A two-helix minibinder for an actinomycete histidine phosphatase family protein

A tryptophan stands at the heart of this site on a histidine phosphatase family protein from Actinomycetes, its broad indole ring sharing a helix with two arginines. The binder is a chain of 74 residues that lays two helices against this surface. Every structure and outcome described here is computed, so any effect on binding is a prediction and has not been measured.

Target sequence: MVRVKQPVYLLRHGESEWKARGVTQGQTPHPRLTKLGRAQMADAAESLARRLSSTAVVGVTSSDLTRAVEGGEVVAARLRASHAVDERLRERHFGLFQGTSHRSTVSWTGRASAVALAHGGVEPRAEVMRRTLAALADLDPAMTHVVVAHGELFRSLPGGSTVGEVANGQVLFWDGRSVQRL

Starting binder: RRRRRFSSSSSSSERREALELLFVEKLRKFLKRKRRKGEEVNEEDLDEVFDKFDEFQDEGDEDALEEMLDFLER

Structure prediction before any mutation:
């Protein structure tokens, strides 16, 4: 079992072009943040700035998907933090359902057997958790970390399944066992 | 105990999974054909296809199954 050395702040990227249209993104790399999405990142960064010690050494790490990179840059600029990119923090891969209706994807993937999901290329939640924990375990324990990533990724962490819907721009706190809304 | 136990998986859950696999296979081929032809897929039409799948799976609506397959074969 992977041990996280320190708690982390989690931040779901802001509204993206495909989120605004109700289209499943998964690991589709190119959808960008909307104007609202960038404002959501600025607001979240401001909230974090008020919460964090003025002497904290802050690191921002995002997934490599464009919407997360853009969000990470907004946050890192406000917090005067470094910004690293880690592909292990990508959203759950939704296979052939990427680019289809979000409503139908959520409905179908919530009901389908594991065999059918695998056949459609949908990433198992256990794999999402495994790669996320590996990424978090590599974070420098001397720094305060803000992770800019994705909803299904955060819900896949230990304690994450009970958090409910993670809104765009939502700031969460993960202590290694539970996920809390801030 | 030597007698094999019959389970619901041999009748309903096996049929459900088989239907799910058929649906995934048909959807994959449909999307591949549309991509190859440069044709866009209307998201509302796909939502209706998913709804038809559910109507058949939940209620046994054979007309829904036929409509779903007809759409995905185009």
């Amino acid at each position: 079992m992977v041990r996280v050395k320190q708690p982390v702040y989690l931040l779901r990227h802001g509204e993206s072009e495909w989120k605004a249209r109700g289209v499943t993104q998964g690991q589709t790399p190119h959808p960008r943040l909307t104007k609202l999405g960038r404002a959501q990142m600025a607001d979240a960064a401001e909230s974090l700035a008020r919460r964090l010690s003025s002497t904290a050494v802050v690191g921002v790490t995002s997934s490599d998907l464009t919407r997360a990179v853009e969000g990470g840059e907004v946050v890192a600029a406000r917090l005067r933090a470094s910004h690293a990119v880690d592909e292990r923090l990508r959203e759950r891969h939704f296979g052939l359902f990427q680019g289809t209706s979000h409503r139908s994807t959520v409905s179908w993937t919530g009901r389908a057997s594991a065999v059918a999901l695998a056949h459609g290329g949908v990433e198992p939640r256990a794999e999402v958790m495994r790669r996320t924990l590996a990424a978090l375990a590599d974070l420098d324990p001397a720094m305060t970390h803000v992770v800019v990533a994705h909803g299904e990724l955060f819900r896949s962490l230990p304690g994450g399944s009970t958090v409910g819907e993670v809104a765009n721009g939502q700031v969460l706190f993960w202590d290694g066992r539970s996920v809390q809304r801030l | 105990r030597r007698r094999r136990r019959f389970s619901s998986s041999s009748s309903s859950s096996e049929r459900r999974e088989a239907l799910e696999l058929l649906f995934v296979e048909k959807l994959r081929k449909f999307l591949k054909r549309k991509r190859r032809k440069g044709e866009e897929v209307n998201e509302e039409d796909l939502d209706e296809v998913f709804d038809k799948f559910d109507e058949f799976q939940d209620e046994g609506d054979e007309d829904a199954l036929e409509e779903m397959l007809d759409f995905l074969e185009r």

The tryptophan is the target's Trp108, and the arginines are Arg103 and Arg111. The binder's first helix runs from the target's Ser113 past His119 to Leu96, while its second faces the stretch from Thr100 to Arg111. Each trial makes one or more replacements in the baseline, the best design so far, and they are carried forward only if the result ranks better.

Trial 1. Asp58→Leu, in the second helix, ranks worse than the starting design. The aspartate forms a salt bridge with the target's Arg111, whereas leucine finds no lasting partner. The binder's Glu20 and Leu27 also lose their packing against target residues Ala116 and Phe97, respectively. A carboxylate probably suits this positively charged neighbourhood better than a hydrocarbon does.

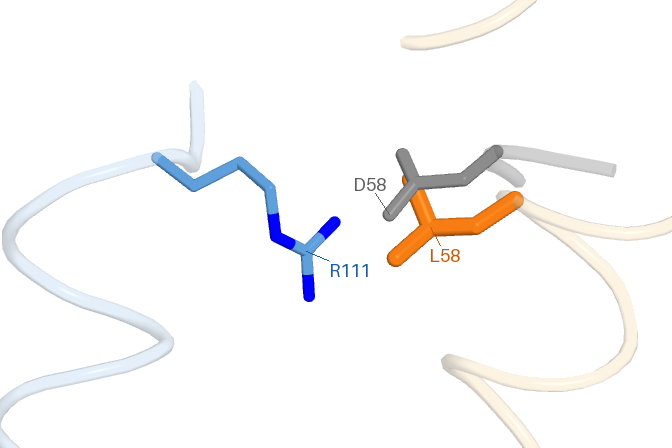
Asp58→Leu beside the target's Arg111, with the old side chain in gray, the new one in orange and the target in blue. Only one of the repeated predictions is pictured each time, with dashes for its possible hydrogen bonds; a bond that most other predictions lack is treated as absent in the text.

Trial 2. Glu20→Trp and Val24→His, both in the first helix, give a design far inferior by the score. In the baseline, Glu20 lies against the target's Trp108, Ala112 and Ala116 and hydrogen-bonds to the side chain and backbone of Ser113, while Val24 touches Trp108 and His119. The variant cannot be placed on the target reliably. Two larger rings may crowd the site, but neither is tested alone.

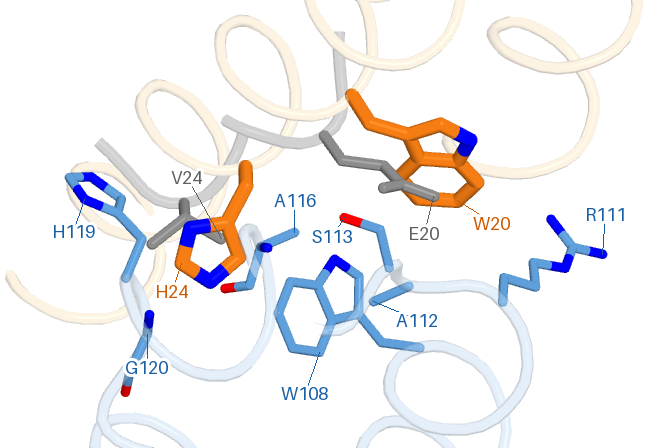
Glu20→Trp and Val24→His among target residues including Trp108, Ser113 and His119.

Trial 3. The first-helix pair Leu21→Met and Leu31→Trp is expected to hurt. Methionine meets the same target residues as leucine: Val115, Ala116 and His119. Tryptophan turns a glancing contact with the target's Leu96 into packing and a backbone hydrogen bond, and the second helix gains contacts with the target's Val23 and Thr100. These apparent gains leave the decline unexplained.

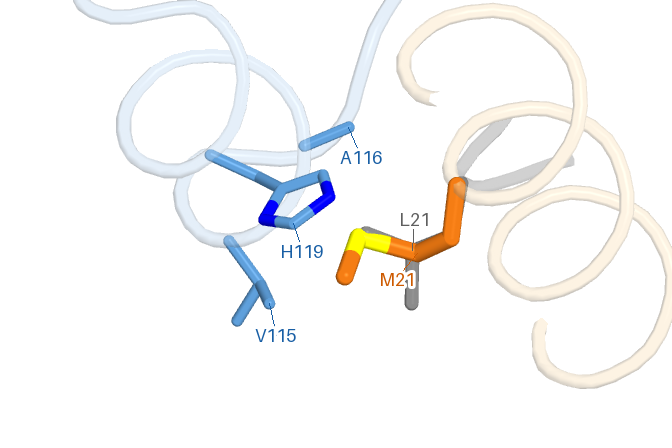
Leu21→Met with the target's Val115, Ala116 and His119.

Trial 4. With Asp47→Tyr alone, in the second helix, the design ranks far worse. Aspartate hydrogen-bonds to the target's Ser101 and Ser104 and rests against Arg103, with which it forms a salt bridge. Tyrosine holds none of these contacts steadily. A short, charged side chain seems well matched to this cluster of hydrogen-bond donors, which a long, neutral ring cannot satisfy in the same way.

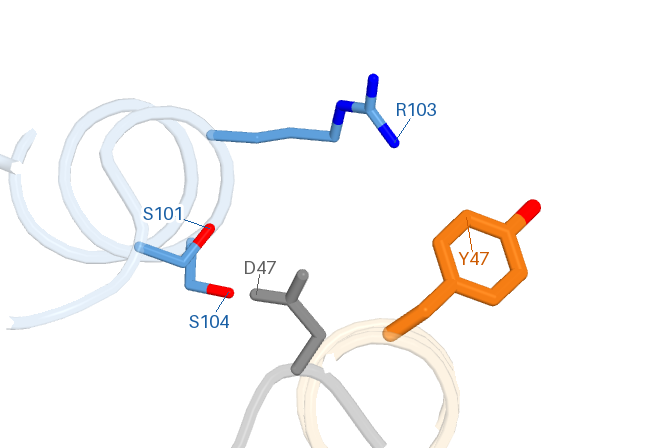
Asp47→Tyr with the target's Ser101, Arg103 and Ser104.

Trial 5. Arg28→Phe and Leu31→Ile in the first helix, together with Asp47→Leu, are expected to hurt greatly. Phenylalanine keeps contact with the target's Leu96 and reaches Gly120, but cannot donate arginine's hydrogen bond to the His119 backbone. Isoleucine settles against Leu96. Leu47 still touches the target's Arg103, without the salt bridge or the bonds to the serines. Elsewhere the first helix gains contacts around Leu96 and loses others around Trp108 and Ser113. The missing polar bonds are a plausible cause, though the three replacements cannot be judged separately.

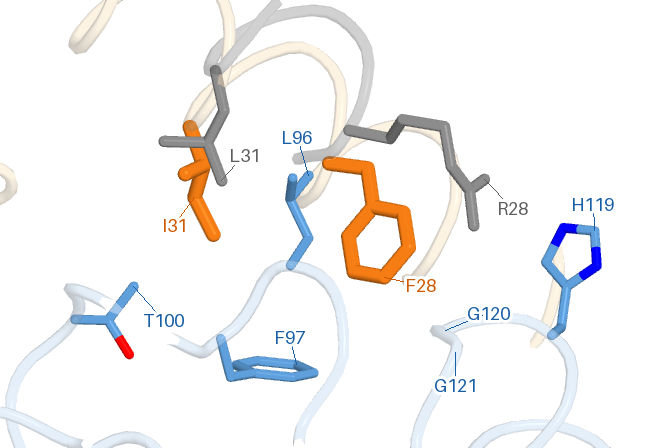
Arg28→Phe and Leu31→Ile near the target's Leu96, His119 and Gly120.

Trial 6. Leu46→Asp with Asp47→Leu, a swap of neighbours in the second helix, is inferior by the score. Leu46 rests on the target's Thr100, whereas Asp46 only grazes Ser101 and Ser104, and Leu47 has no stable contact. The binder's Phe50 also parts from Trp108. New contacts, including a salt bridge from the binder's Glu40 to the target's Arg21, do not make up the difference. The acid apparently cannot do its job from the adjacent position, which points about a hundred degrees around the helix.

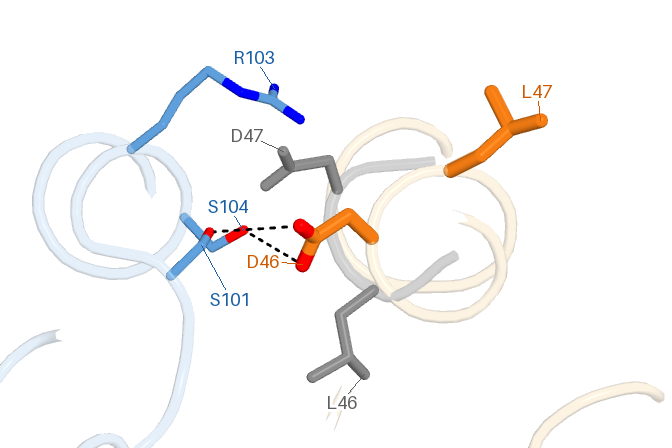
Leu46→Asp and Asp47→Leu near the target's Ser101, Arg103 and Ser104, with the old binder superimposed on the new pose.

Trial 7. Leu21→Arg ranks far worse. The binder's leucine covers a patch formed by the target's Val115, Ala116 and His119, of which arginine retains only Val115. The binder's Glu20 also leaves Ala116, although contacts appear with the target's Leu96 and Val23. Since this is the only replacement, the result suggests that the largely nonpolar patch favors a compact hydrophobic partner over a long, charged one.

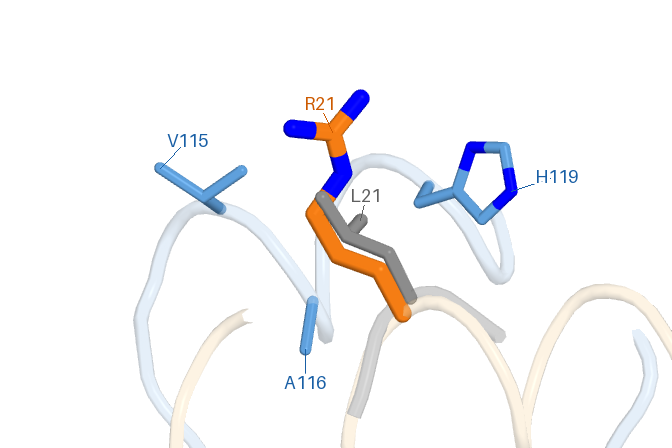
Leu21→Arg with the target's Val115, Ala116 and His119.

Trial 8. Combining Glu25→Arg in the first helix with Phe50→Asn and Phe53→Trp in the second is expected to hurt badly. Position 25 loses its hydrogen bond to the target's His119. Phe50 lies against the target's Phe97, Ser104 and Trp108; asparagine touches Arg103 and hydrogen-bonds to Ser104, but leaves both rings. Trp53 keeps the contact with Trp108 and adds Ala112, while first-helix packing shifts. Lost aromatic contact at position 50 is a likely contributor, but is not isolated.

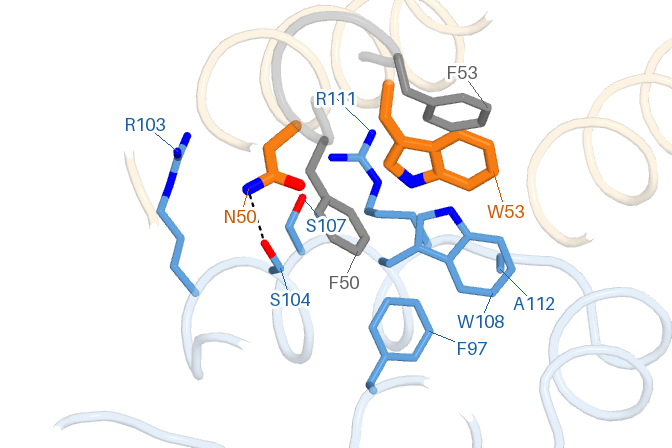
Phe50→Asn and Phe53→Trp among target residues including Phe97, Ser104, Trp108 and Ala112.

Trial 9. A design carrying Leu21→Ser and Phe50→Asn is far inferior by the score. No dependable model of the complex emerges, so the new contacts are unknown. Each helix gives up a hydrophobic side chain, one facing the target's Val115 patch and the other Phe97 and Trp108. The small polar substitutes may leave too little nonpolar surface to seat the binder.

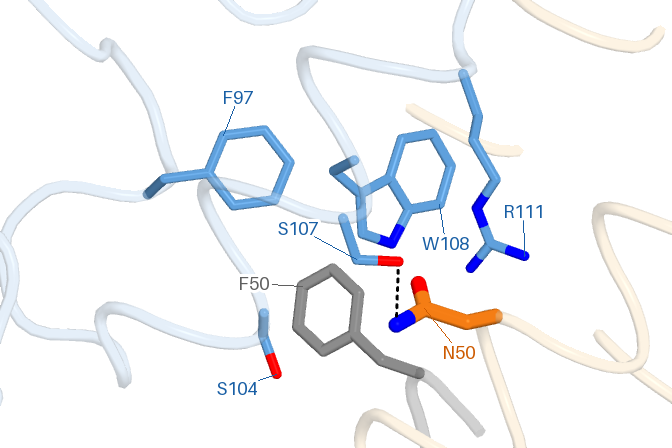
Phe50→Asn near the target's Phe97, Ser104 and Trp108.

Trial 10. Leu22→Phe in the first helix and Leu46→Ile in the second rank better, and both enter the baseline. Position 22 has no lasting target contact before or after. At position 46, the β-branched isoleucine shifts the packing from the target's Thr100 to Ser101. The binder's Leu31 now reaches Thr100 and its Glu43 reaches Val23, while the salt bridge from Asp58 lapses. A better fit along the Thr100 loop is possible, but neither replacement can take the credit alone.

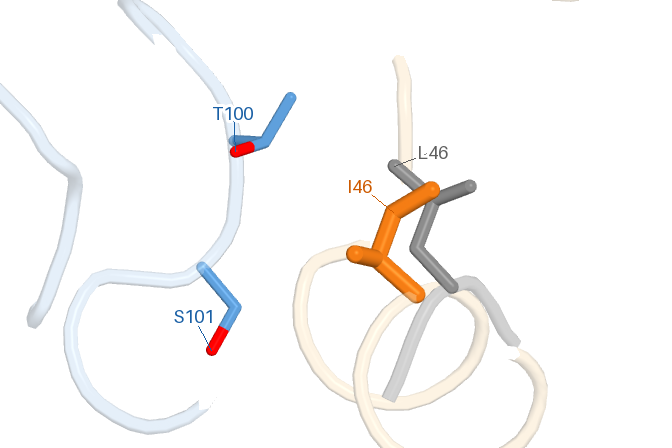
Leu46→Ile with the target's Thr100 and Ser101.

Trial 11. Leu27→Phe, in the first helix, is expected to help and is carried forward. Phenylalanine preserves leucine's contacts with the target's Leu96 and Phe97 and extends to Thr100. The salt bridge between the binder's Asp58 and the target's Arg111 also returns. The broader ring probably covers this hydrophobic loop more fully, with no polar bond sacrificed in exchange.

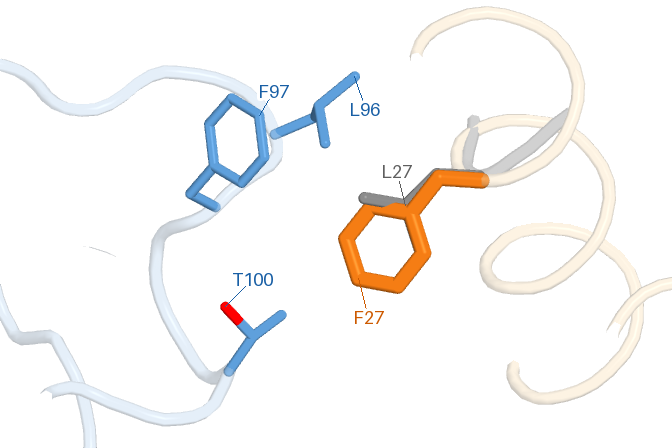
Leu27→Phe with the target's Leu96, Phe97 and Thr100.

Trial 12. Against this new baseline, Phe27→Met with Leu31→Phe ranks far worse. Methionine merely brushes the target's Leu96 and leaves Phe97 and Thr100, while Phe31 touches Leu96 and Thr100 as the leucine does. The binder's Ile46 gains Thr100, but its Glu20, Glu25 and Arg28 all lose some packing. A ring one helical turn away seems to be no substitute for the ring at position 27.

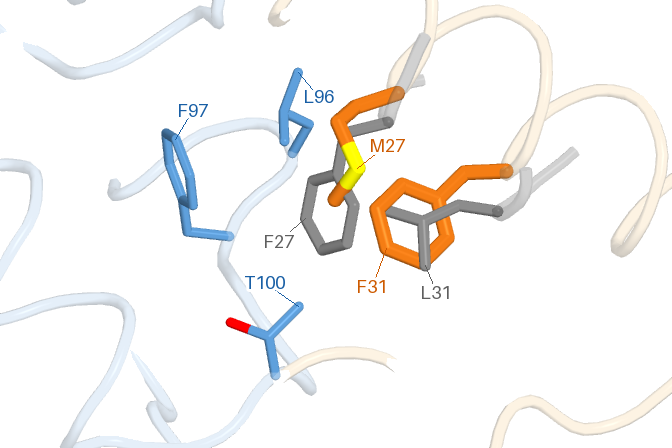
Phe27→Met and Leu31→Phe with the target's Leu96, Phe97 and Thr100.

Trial 13. Glu20→Tyr, joined by Glu43→Met and Asp54→Lys in the second helix, is far inferior by the score. Tyrosine keeps glutamate's packing and adds the target's Arg111, but forfeits the hydrogen bonds to Ser113. Met43 lies on the target's Thr100 and Ser101, giving up Val23 and a salt bridge to Arg21. Lys54 puts a positive charge beside Arg111, where aspartate forms a salt bridge. Any of the three lost carboxylates could contribute.

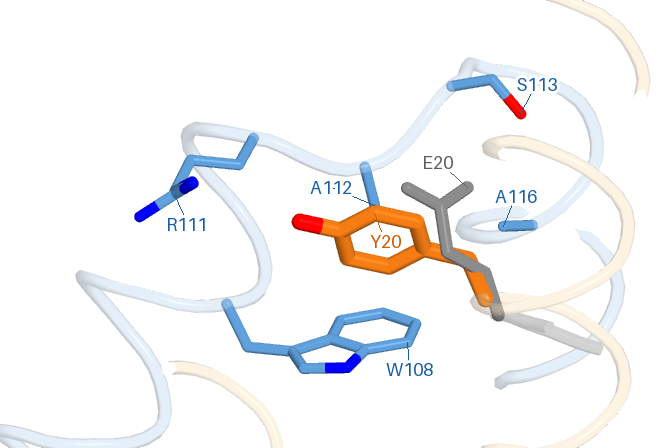
Glu20→Tyr near the target's Trp108, Arg111 and Ser113.

Trial 14. Leu21→Met, Glu43→Asp and Ile46→Thr together are expected to hurt. Methionine again reproduces leucine's contacts. The shorter Asp43 keeps the target's Ser101 but no longer reaches Arg21 or Val23, and Thr46 only skims Ser101 and Ser104. Looser packing by the second helix may be responsible, though methionine, also present in trial 3, cannot be ruled out.

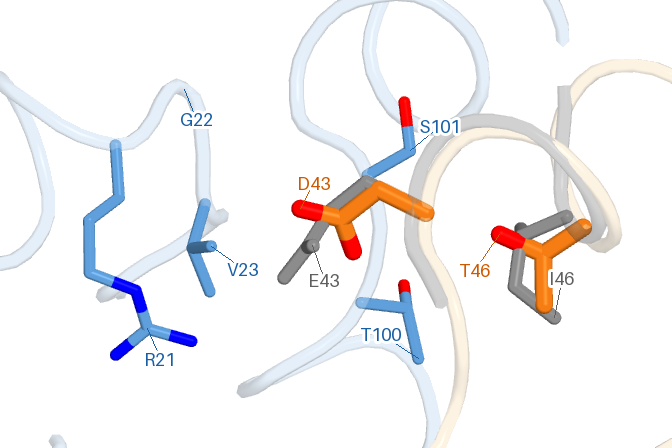
Glu43→Asp and Ile46→Thr near the target's Arg21, Val23, Thr100 and Ser101.

Trial 15. The second-helix set Asp47→Glu, Asp51→Glu and Asp58→Arg ranks worse. Glu47 keeps the salt bridge to the target's Arg103 and the hydrogen bond to Ser101, but loses the bond to Ser104. Glu51 and Arg58 find no steady partners, so their positions no longer pair with Arg103 and Arg111. The contacts suggest that an acid's length matters as well as its charge, although the charge reversal could itself account for the outcome.

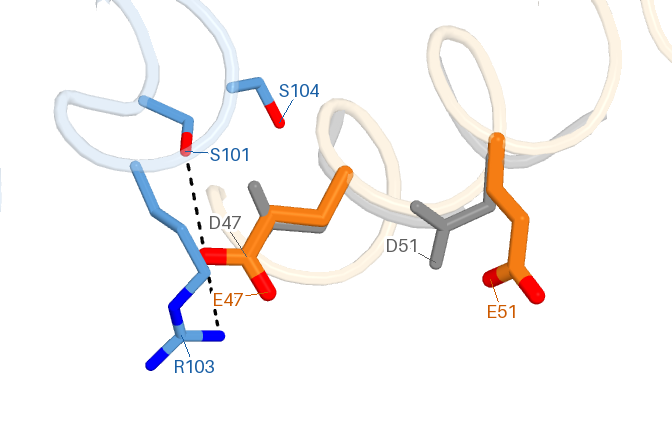
Asp47→Glu and Asp51→Glu with the target's Ser101, Arg103 and Ser104.

Trial 16. Leu19→Tyr and Val24→Thr in the first helix, with Glu43→Leu, are superior by the score, and all three join the baseline. Neither residue at position 19 engages the target steadily. Thr24 keeps the target's His119 but leaves Trp108, and Leu43 keeps Ser101 but gives up Arg21 and Val23. Elsewhere, the binder's Glu17 gains a hydrogen bond to Ser113, its Ile46 gains Thr100, and its Leu31 leaves Leu96. The replaced residues' own contacts do not explain the improvement, which may come from these indirect adjustments.

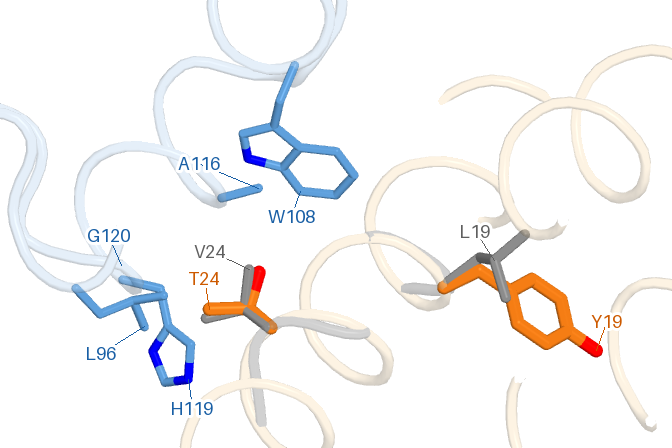
Val24→Thr and Leu19→Tyr with target residues including Trp108, Ala116 and His119.

Trial 17. Glu20→Tyr, now on its own, is expected to hurt greatly. The ring lies against the target's Trp108, Arg111, Ala112 and Ala116, but glutamate's hydrogen bonds to the Ser113 side chain and backbone disappear. The binder's Glu17 loses Ser113 too, while its Leu43 gains Thr100. In keeping with trials 2 and 13, aromatic bulk appears unable to stand in for a carboxylate that accepts hydrogen bonds from this loop.

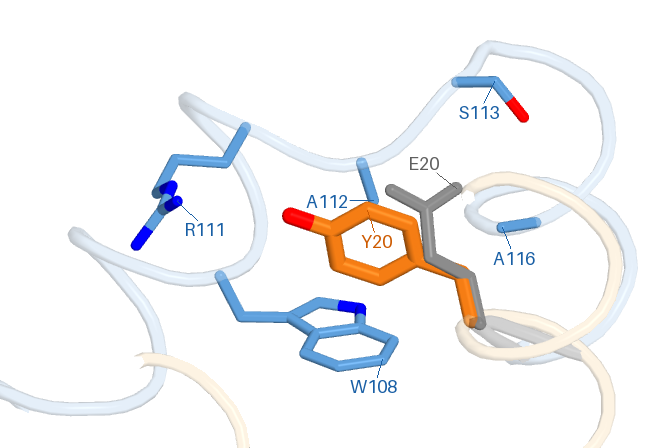
Glu20→Tyr with the target's Trp108, Arg111, Ala112, Ser113 and Ala116.

The best design is that of trial 16. It carries Leu19→Tyr, Leu22→Phe, Val24→Thr, Leu27→Phe, Glu43→Leu and Leu46→Ile, ranks far better than the start, and has a confidently predicted interface.

Final binder: RRRRRFSSSSSSSERREAYELFFTEKFRKFLKRKRRKGEEVNLEDIDEVFDKFDEFQDEGDEDALEEMLDFLER

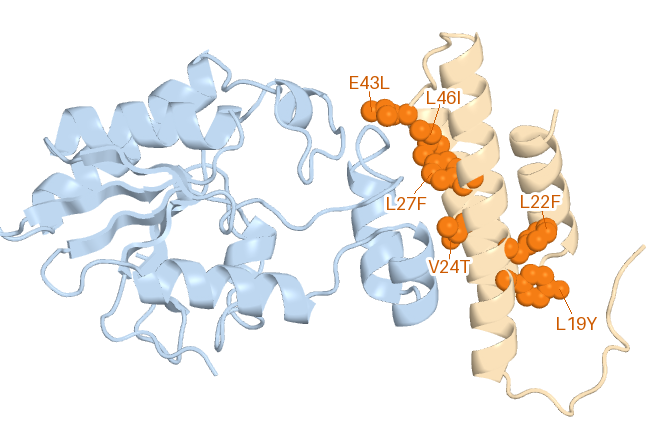
The whole final complex, with the target in pale blue, the binder in pale orange and the side chains that differ from the start as orange spheres.

For this target, the predictions favor a hydrophobic centre bordered by precisely placed acids. In the centre, the binder's Phe23, Phe50 and Phe53 gather around Trp108, its Leu21 covers Val115, Ala116 and His119, and its Phe27 spans Leu96, Phe97 and Thr100. Phe27 is the only replacement that ranks better in isolation. At the borders, the predictions favor glutamate at binder position 20 for the target's Ser113, and aspartate at 47 for Ser101, Arg103 and Ser104. The binder's Asp51, Asp54 and Asp58 pair with Arg103 and Arg111, and its Glu25 and Arg28 hydrogen-bond to His119. Aliphatic side chains at binder positions 43 and 46 appear to suit the Thr100 and Ser101 loop, though that evidence comes from combined replacements.

The predictions disfavor aromatic rings in place of the acids at binder positions 20 and 47, arginine at 21 and leucine at 58. Less certainly, they disfavor removing the rings at 27 and 50 or placing positive charge at 54 and 58, opposite the target's Arg111. Added bulk is most promising where it extends an existing hydrophobic contact and leaves the hydrogen bonds of Glu20 and Asp47 intact.